# Shaping a nanobody against a PqqA binding protein

The target was a PqqA binding protein from Acetobacteraceae, possibly a single domain of it. The site spanned a group of helices, a loop linking two of them, and a turn between strands off to one side. The binder was a 115-residue nanobody, with three binding loops called CDR1, CDR2 and CDR3.

Target sequence: MTPLTEQDSPGFTRGYRLQHDKVRDQWLIQAPERALIADPIAAIVLQLLDGKRSVASIIDELCSRFDAPRETIAHDVMALLSGLIEKRVLRL

Starting nanobody: QVQLVESGGGLVQAGGSLRLSCAASGFKNDILEMAWYRQAPGKEREWVAAIYGDSGSTKYADSVKGRFTISRDNAKNTVYLQMNSLKPEDTAVYYCYVRAWRKYWGQGTQVTVSA

Structure prediction before any mutation:
């Protein structure tokens, strides 16, 4: 399996999507047979995915929005997205 | 650098009021959550109230609903906890909590409610 790079443009696997539960003010990853509550940072990252946008571009936007070093944001984003690709929630 | 500066703690009689403030500096545009936690002697730190940056919605622990109000001044990046109808069981060190990309804690401010 090829490791994720910042040049990749991951997207949701068919049958998965991000959904906002406005009643509970929670973000959910909607899977085919269930929903998972998304961590707030994960929800923000996943809202920027469209399958066309590179991971590098996503990280750069997050760096303009949050007060953390690019190294930290990149590490966390790459770990999150790699984990979701491993679980087949996301695809390259 | 991120800094959290808490103020407003002190000694107050039961039934009284205090207003806690936490000034947050060094954050860019996005703060996801600002909250207050408290820790009484010999107990675990417990969540008290939160205000969420995206929606501005507020949530409260059952033990403080109707008595405490969390609010935020976005221009000053300051979160407040208005504490009314204070009880001796509200005695604790109150901690400011801010979630941006990372989680940040203040040093705490003592609130003591005398009978």
């Amino acid at each position: 399996m090829t490791p994720l790079t910042e040049q990749d443009s991951p997207g949701f696997t068919r049958g998965y999507r991000l959904q906002h539960d406005k009643v509970r003010d929670q973000w959910l990853i909607q899977a085919p047979e269930r929903a998972l509550i998304a961590d707030p940072i994960a929800a923000i990252v996943l809202q920027l995915l469209d399958g066309k946008r590179s991971v590098a571009s996503i990280i750069d936007e997050l760096c303009s929005r949050f007060d953390a070093p690019r190294e930290t944001i990149a590490h966390d984003v790459m770990a999150l997205l790699s984990g979701l690709i491993e679980k087949r929630v996301l695809r390259l | 650098q991120v800094q959290l500066v808490e103020s407003g703690g002190g000694l107050v009689q039961a039934g009284g009021s205090l207003r806690l403030s936490c000034a947050a500096s060094g954050f860019k545009n996005d703060i996801l959550e600002m909250a207050w936690y408290r820790q009484a002697p010999g107990k675990e730190r417990e969540w008290v109230a939160a205000i969420y940056g995206d929606s501005g919605s507020t949530k409260y622990a059952d033990s403080v609903k109707g008595r405490f109000t969390i609010s935020r001044d976005n221009a000053k990046n300051t979160v407040y906890l208005q504490m009314n109808s204070l009880k001796p069981e509200d005695t604790a060190v109150y901690y400011c909590y801010v979630r941006a990309w990372r989680k940040y804690w203040g040093q705490g401010t003592q609130v003591t409610v005398s009978a």

Every structure and binding effect here was computed, and confirming them would take experiments. Numbering is sequential along each chain and follows no antibody scheme.

In the starting model, the first lead, CDR1 lay along target residues C63 to D67, CDR2 reached target D25, and W101 of CDR3 sat among the helices.

## Design 1: F27N

Introduced into CDR1, F27N was predicted to be neutral for binding. The phenylalanine had only grazed target D67, and the asparagine made no lasting contact, suggesting that the ring contributed little. Binder K28 lost several contacts while its neighbor N29 gained one with target D67. The mutation was not kept.

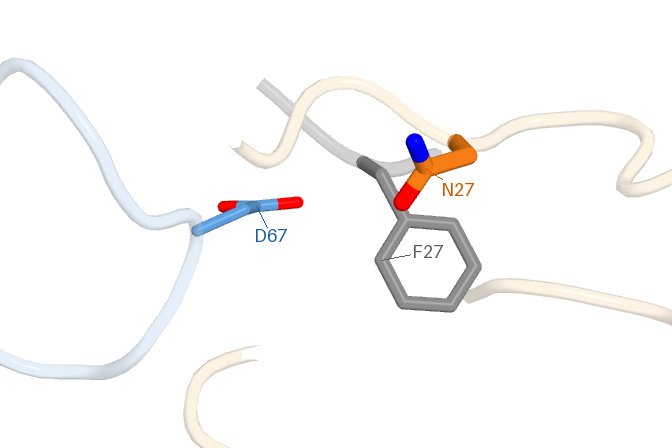
F27N beside target D67, with the old side chain in gray, the new one in orange and the target in blue. Throughout, dashed lines are the polar contacts of just the one model drawn; a bond that most other predictions lack is treated as absent in the text.

## Design 2: K28Y

For K28Y, the prediction was far worse binding. This CDR1 lysine had hydrogen-bonded to the backbone of target C63 and lain against R65, F66 and D67. With tyrosine, the nanobody could not be placed reliably. A rigid ring may be unable to follow that surface as a slender, flexible lysine can.

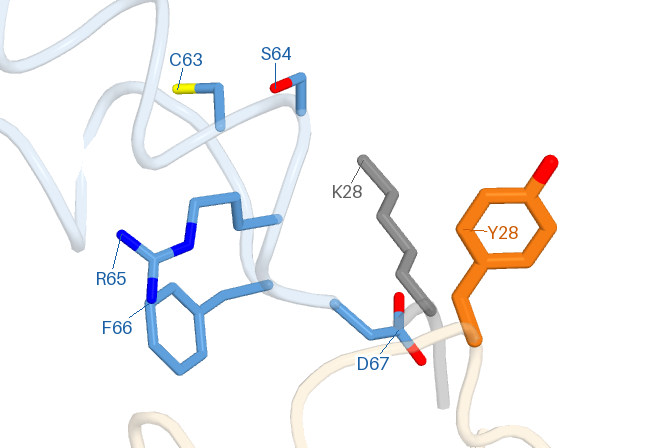
K28Y with target C63, S64, R65, F66 and D67.

## Design 3: R102G

Against the current lead, R102G came out worse in predicted binding. Removing this CDR3 side chain erased a hydrogen bond to target T72. Binder D30 also lost its backbone bond to target R65, although binder L32 gained contact with target P40. Both the missing bonds and glycine's flexibility could have contributed.

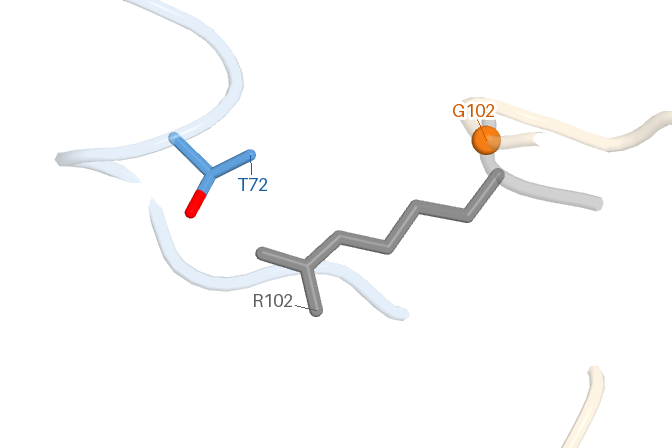
R102G beside target T72.

## Design 4: K28H/S55L/S57N

Together, K28H/S55L/S57N were a predicted setback. Histidine kept none of the lysine's contacts with target C63 and R65 to D67, though binder N29 picked up some along that stretch. In CDR2, L55 traded a hydrogen bond to target D25 for packing, and N57 kept its bond. Losing the lysine is a plausible cause, but it was not isolated here.

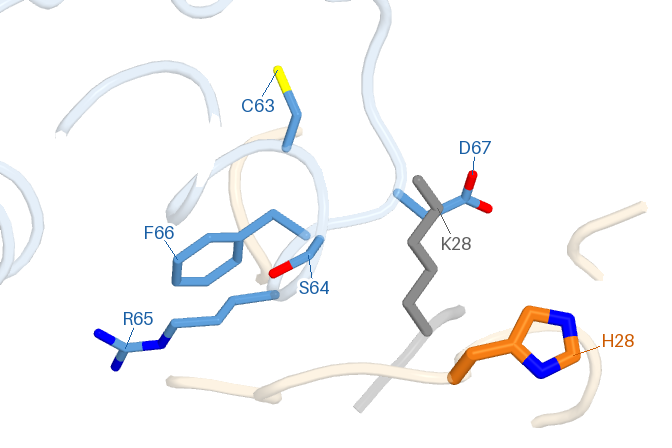
K28H with target C63, S64, R65, F66 and D67.

## Design 5: G26N/R99L/W101V

The computed verdict on G26N/R99L/W101V was far worse binding, and no dependable complex emerged. Binder G26 and R99 had scarcely met the target. W101, however, had nestled against target I41, L62, F66, A68, I73, D76 and V77, and hydrogen-bonded to D76. Valine probably left that largely hydrophobic pocket underfilled, though the other mutations may share the blame.

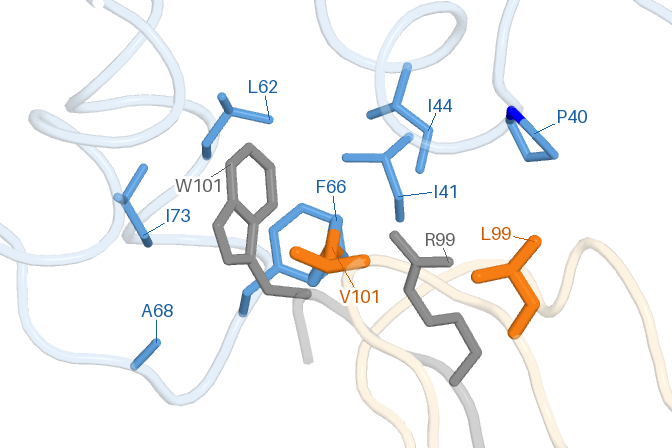
W101V and R99L with target P40, I41, I44, L62, F66, A68 and I73.

## Design 6: D30W/W101L

Compared with the current lead, D30W/W101L was predicted to bind far worse. No convincing arrangement was found. In CDR1, D30 had held target R65 through a salt bridge and a backbone hydrogen bond. Tryptophan there removed the charge, while leucine at 101 lacked both the broad ring and its hydrogen bond donor. Either loss could have mattered.

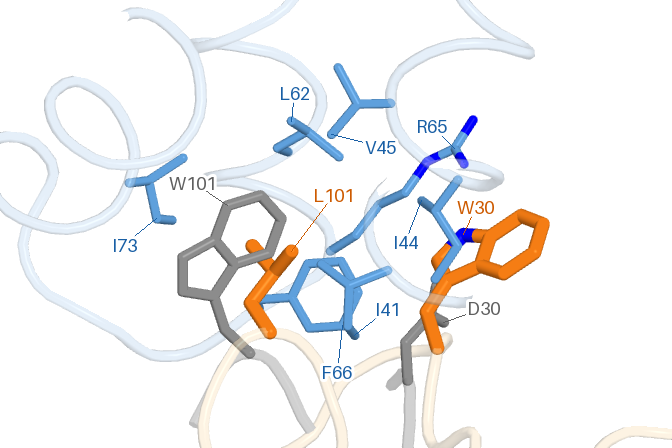
W101L and D30W with target I41, I44, V45, L62, R65, F66 and I73.

## Design 7: D30E

In this binder, D30E left predicted binding about the same. Glutamate preserved the salt bridge and backbone bond to target R65 and still rested on R65 and F66, while contacts shuffled at binder K28 and N29. A longer side chain seemed acceptable when it kept the negative charge. The current lead retained aspartate.

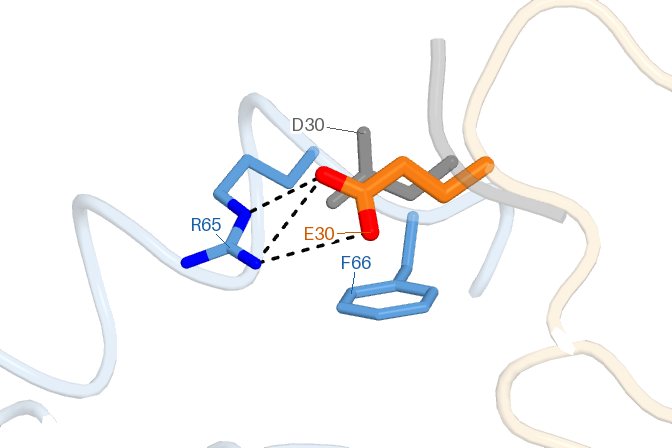
D30E beside target R65 and F66.

## Design 8: G26R/R99W

For G26R/R99W, the prediction was better binding. In CDR3, R99 had only brushed target D39 and I41, whereas tryptophan settled onto P40 and I41, nonpolar residues well suited to an aromatic face. Binder Y104 also gained a hydrogen bond to the backbone of target D67. Position 26 stayed peripheral, making W99 the likelier contributor, though neither was tested alone. This became the current lead.

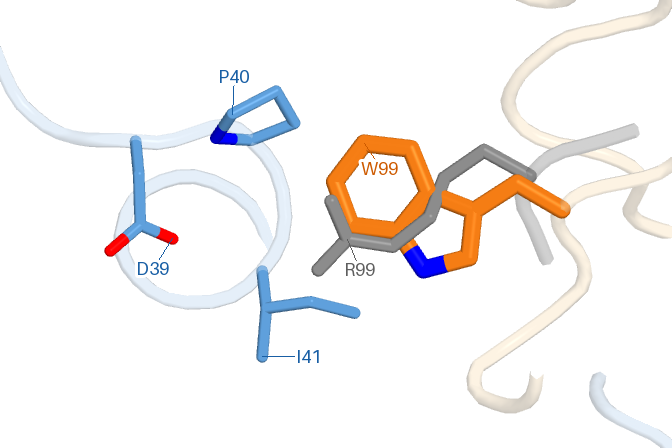
R99W with target D39, P40 and I41.

## Design 9: L32N/Y52L/Y104D

Set against that lead, L32N/Y52L/Y104D was far worse in predicted binding, with no trustworthy placement. L32 in CDR1 had covered target I41, I44 and F66, a greasy patch that would poorly suit asparagine. Y104D replaced a hydrogen bond partner of target D67 with a potentially repelling charge. Binder Y52 had made no stable contact. The three effects could not be separated.

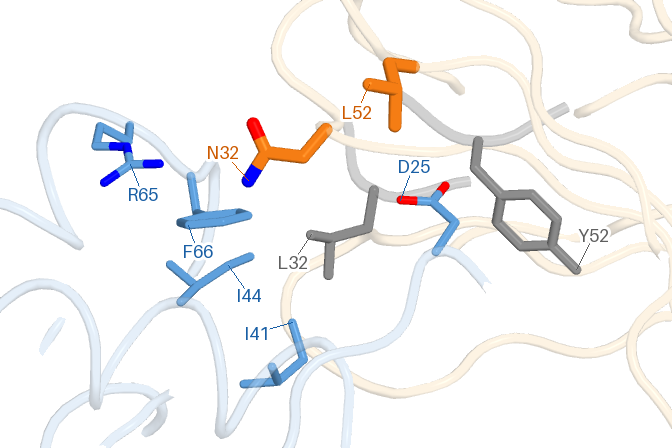
L32N and Y52L with target D25, I41, I44, R65 and F66.

## Design 10: L32F/S55M/W99Y

Introduced together, L32F/S55M/W99Y brought a large predicted improvement. F32 kept leucine's contacts with target I41, I44 and F66 and extended to P40. Binder Y99 stayed on target P40 but let go of I41.

In CDR2, M55 exchanged serine's hydrogen bond for packing against target H20, K22 and D25, and binder S57 added packing on D25. Larger nonpolar side chains at 32 and 55 apparently covered more of two separate patches, although no single mutation can take the credit. All three were carried forward.

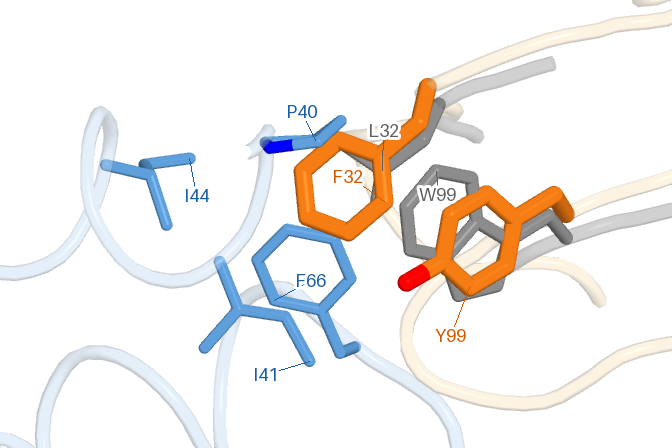
L32F and W99Y with target P40, I41, I44 and F66.

## Design 11: D30Y/S57A/W101Y

The computed call on D30Y/S57A/W101Y was far worse binding. The complex could not be modelled with confidence. These mutations removed the acid paired with target R65, the hydroxyl facing target D25 and the pocket-filling tryptophan. Keeping an aromatic ring at 101 was not enough, at least alongside the other losses.

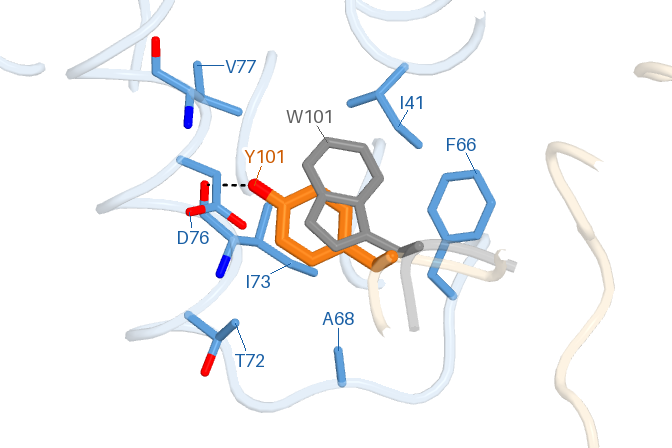
W101Y with target I41, F66, A68, T72, I73, D76 and V77.

## Design 12: Y52W/Y99R

Relative to the current lead, Y52W/Y99R was expected to bind far worse. W52 in CDR2 gained a hydrogen bond to the backbone of target D25, but R99 gave up the packing on target P40. Contacts with target R65 and H20 thinned too. The result fit a preference for a ring at 99, without clearing W52.

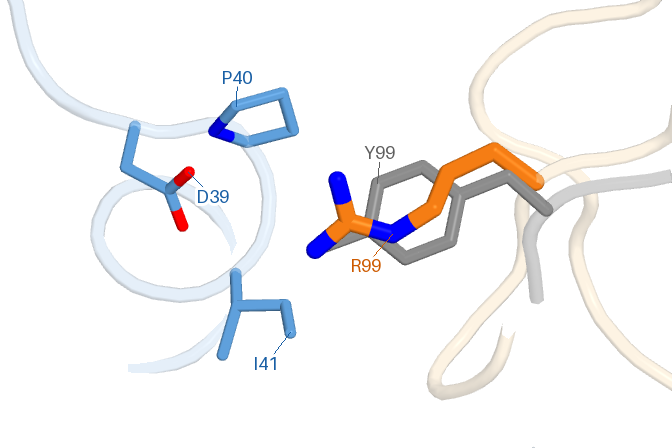
Y99R with target D39, P40 and I41.

## Design 13: F32L/M55G

Trimming two side chains with F32L/M55G was a large predicted setback. Leucine still met target I41, I44 and F66 but fell short of P40. Glycine lost all of methionine's packing on target H20, K22 and D25, and binder S57 came away from D25 as well. This supported the idea that bulk at one or both positions had helped design 10.

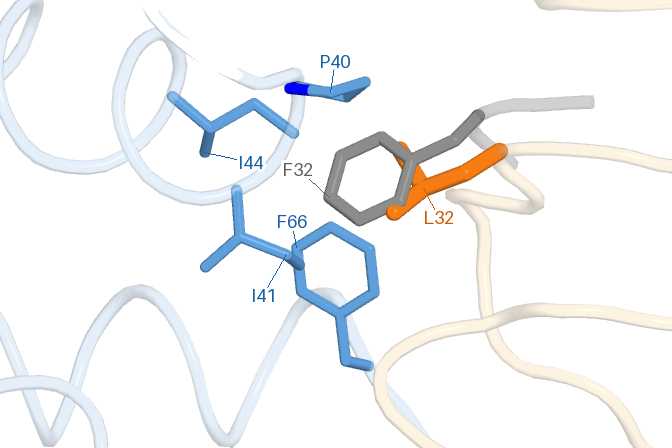
F32L with target P40, I41, I44 and F66.

## Design 14: G56Y

For G56Y, the prediction was better binding. The CDR2 glycine had made no steady contact, and tyrosine only skimmed target D25. However, the backbones of binder D54 and M55 both gained hydrogen bonds to D25. The benefit was probably indirect, with a less flexible residue favoring a loop shape that presented those backbone groups. This became the current lead.

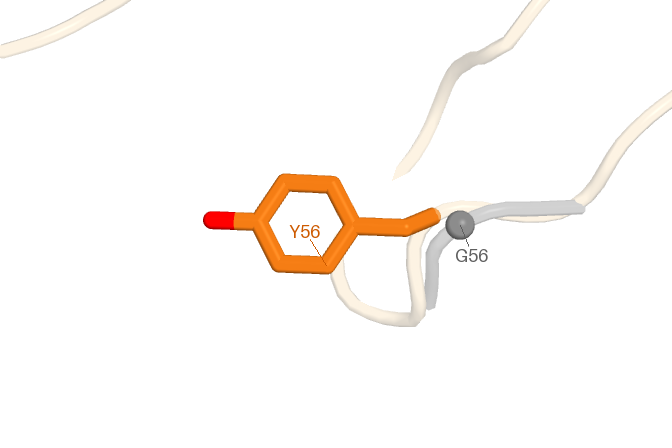
G56Y, with no target residue near enough to be drawn.

## Design 15: Y104N

Next to the current lead, Y104N was about equivalent in predicted binding. This CDR3 position lost its hydrogen bond to the backbone of target D67, and binder K28 lost one to the backbone of target F66. Both seemed dispensable, perhaps because water can satisfy exposed polar groups just as well. Tyrosine stayed.

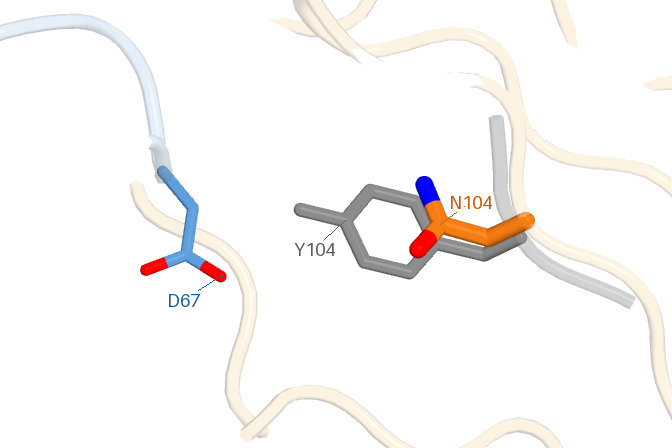
Y104N beside target D67.

## Design 16: S57R/R102S

In combination, S57R/R102S dealt a large blow to predicted binding. Binder S57 had bonded to target D25, but arginine left it and merely grazed P40. Binder R102, by now resting on target A68 and P69, gave way to a serine bonded to the backbone of target D67. The nanobody shifted, costing its V2 and K28 contacts. Arginine may have been too bulky at 57, though design 3 suggested that losing R102 also hurt.

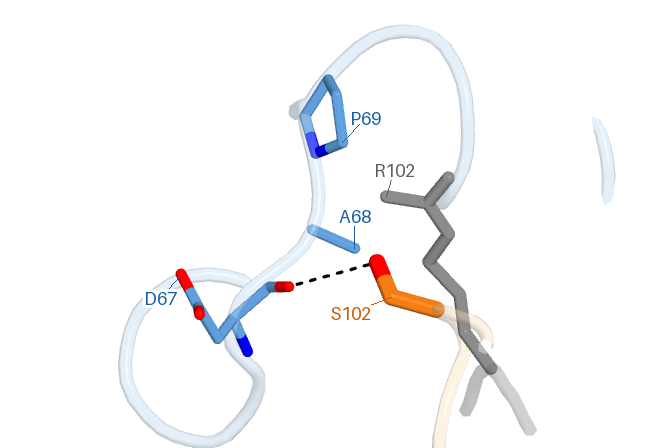
R102S with target D67, A68 and P69.

## Design 17: G53Y

The verdict on G53Y was far worse predicted binding. This CDR2 glycine had hardly touched target D25, and tyrosine found no stable partner. Yet binder D54 and M55 lost their backbone bonds to D25, and M55 slipped off target K22. The substitution that helped at 56 probably distorted the loop at 53, where glycine's small size or backbone freedom may be needed.

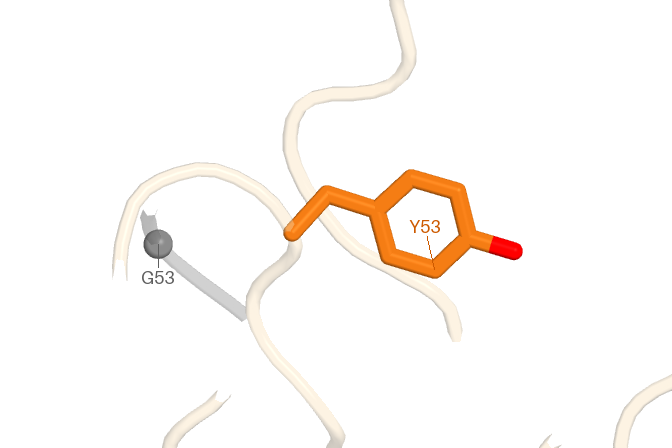
G53Y, with the old binder overlaid on the new pose and no target residue close enough to show.

## Design 18: D30A/Y52R/D54S

Against the current lead, D30A/Y52R/D54S was computed to bind far worse. Alanine lost the salt bridge and backbone bond to target R65. In CDR2, S54 lost aspartate's hydrogen bonds with target D25 and W27, R52 made only glancing contacts, and M55 and S57 loosened their hold. Disturbing two polar anchors at once likely explained the size of the drop.

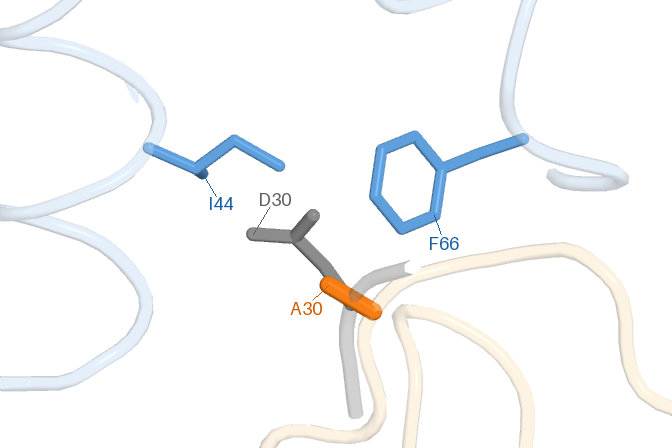
D30A with target I44 and F66, the old binder overlaid on the new pose.

## Design 19: M55S/Y56G/Y99R

Restoring three starting residues with M55S/Y56G/Y99R was a large predicted setback. S55 hydrogen-bonded to target D25 but lost methionine's packing, and the backbone bonds that had arrived with Y56 disappeared. R99 swapped packing on target P40 for a salt bridge with D39. The new polar contacts apparently could not repay those losses.

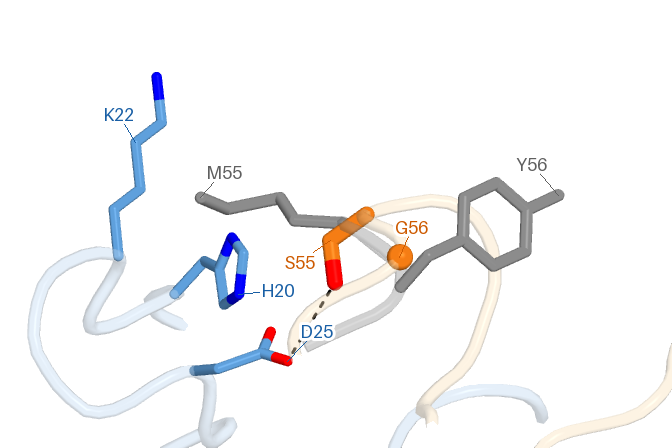
M55S and Y56G with target H20, K22 and D25.

## The final design

Design 14 was the best overall, carrying G26R/L32F/S55M/G56Y/R99Y relative to the start. It was predicted to bind far better than the starting nanobody, with a confidently modelled interface.

Final sequence: QVQLVESGGGLVQAGGSLRLSCAASRFKNDIFEMAWYRQAPGKEREWVAAIYGDMYSTKYADSVKGRFTISRDNAKNTVYLQMNSLKPEDTAVYYCYVYAWRKYWGQGTQVTVSA

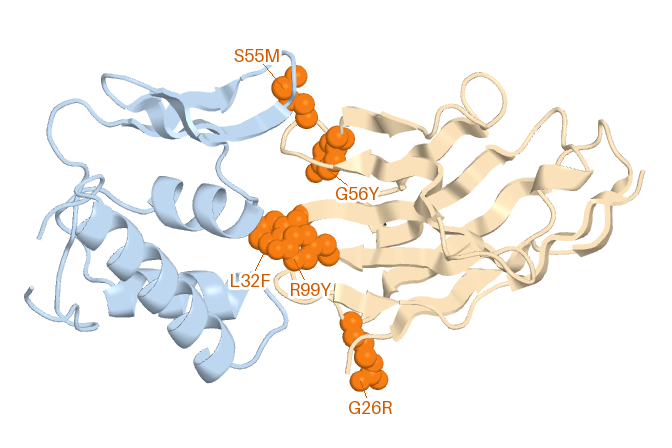
The final complex, with the target in pale blue, the binder in pale orange and side chains that differ from the start as orange spheres.

## What this target wants

At the core, the predictions favored aromatic binder residues: W101 in the pocket around target I41, L62, F66 and I73, F32 across the neighboring hydrophobic patch, and tyrosine or tryptophan at 99 against target P40. Along the target's C63 to P69 stretch, they favored lysine at binder position 28, arginine at 102, and either acid at 30 to pair with target R65.

In CDR2, they favored a loop shaped around target D25, with glycine at 53, aspartate at 54, methionine at 55, tyrosine at 56 and a small hydrogen-bonding residue at 57. Binder positions 27 and 104 each tolerated asparagine.

The predictions argued against tyrosine at 28 or 53 and glycine at 102. On the less direct evidence of combined mutations, they also discouraged shrinking W101, removing the charge at 30, making 32 polar, or giving up packing at 55 and 99, even for a new hydrogen bond or salt bridge.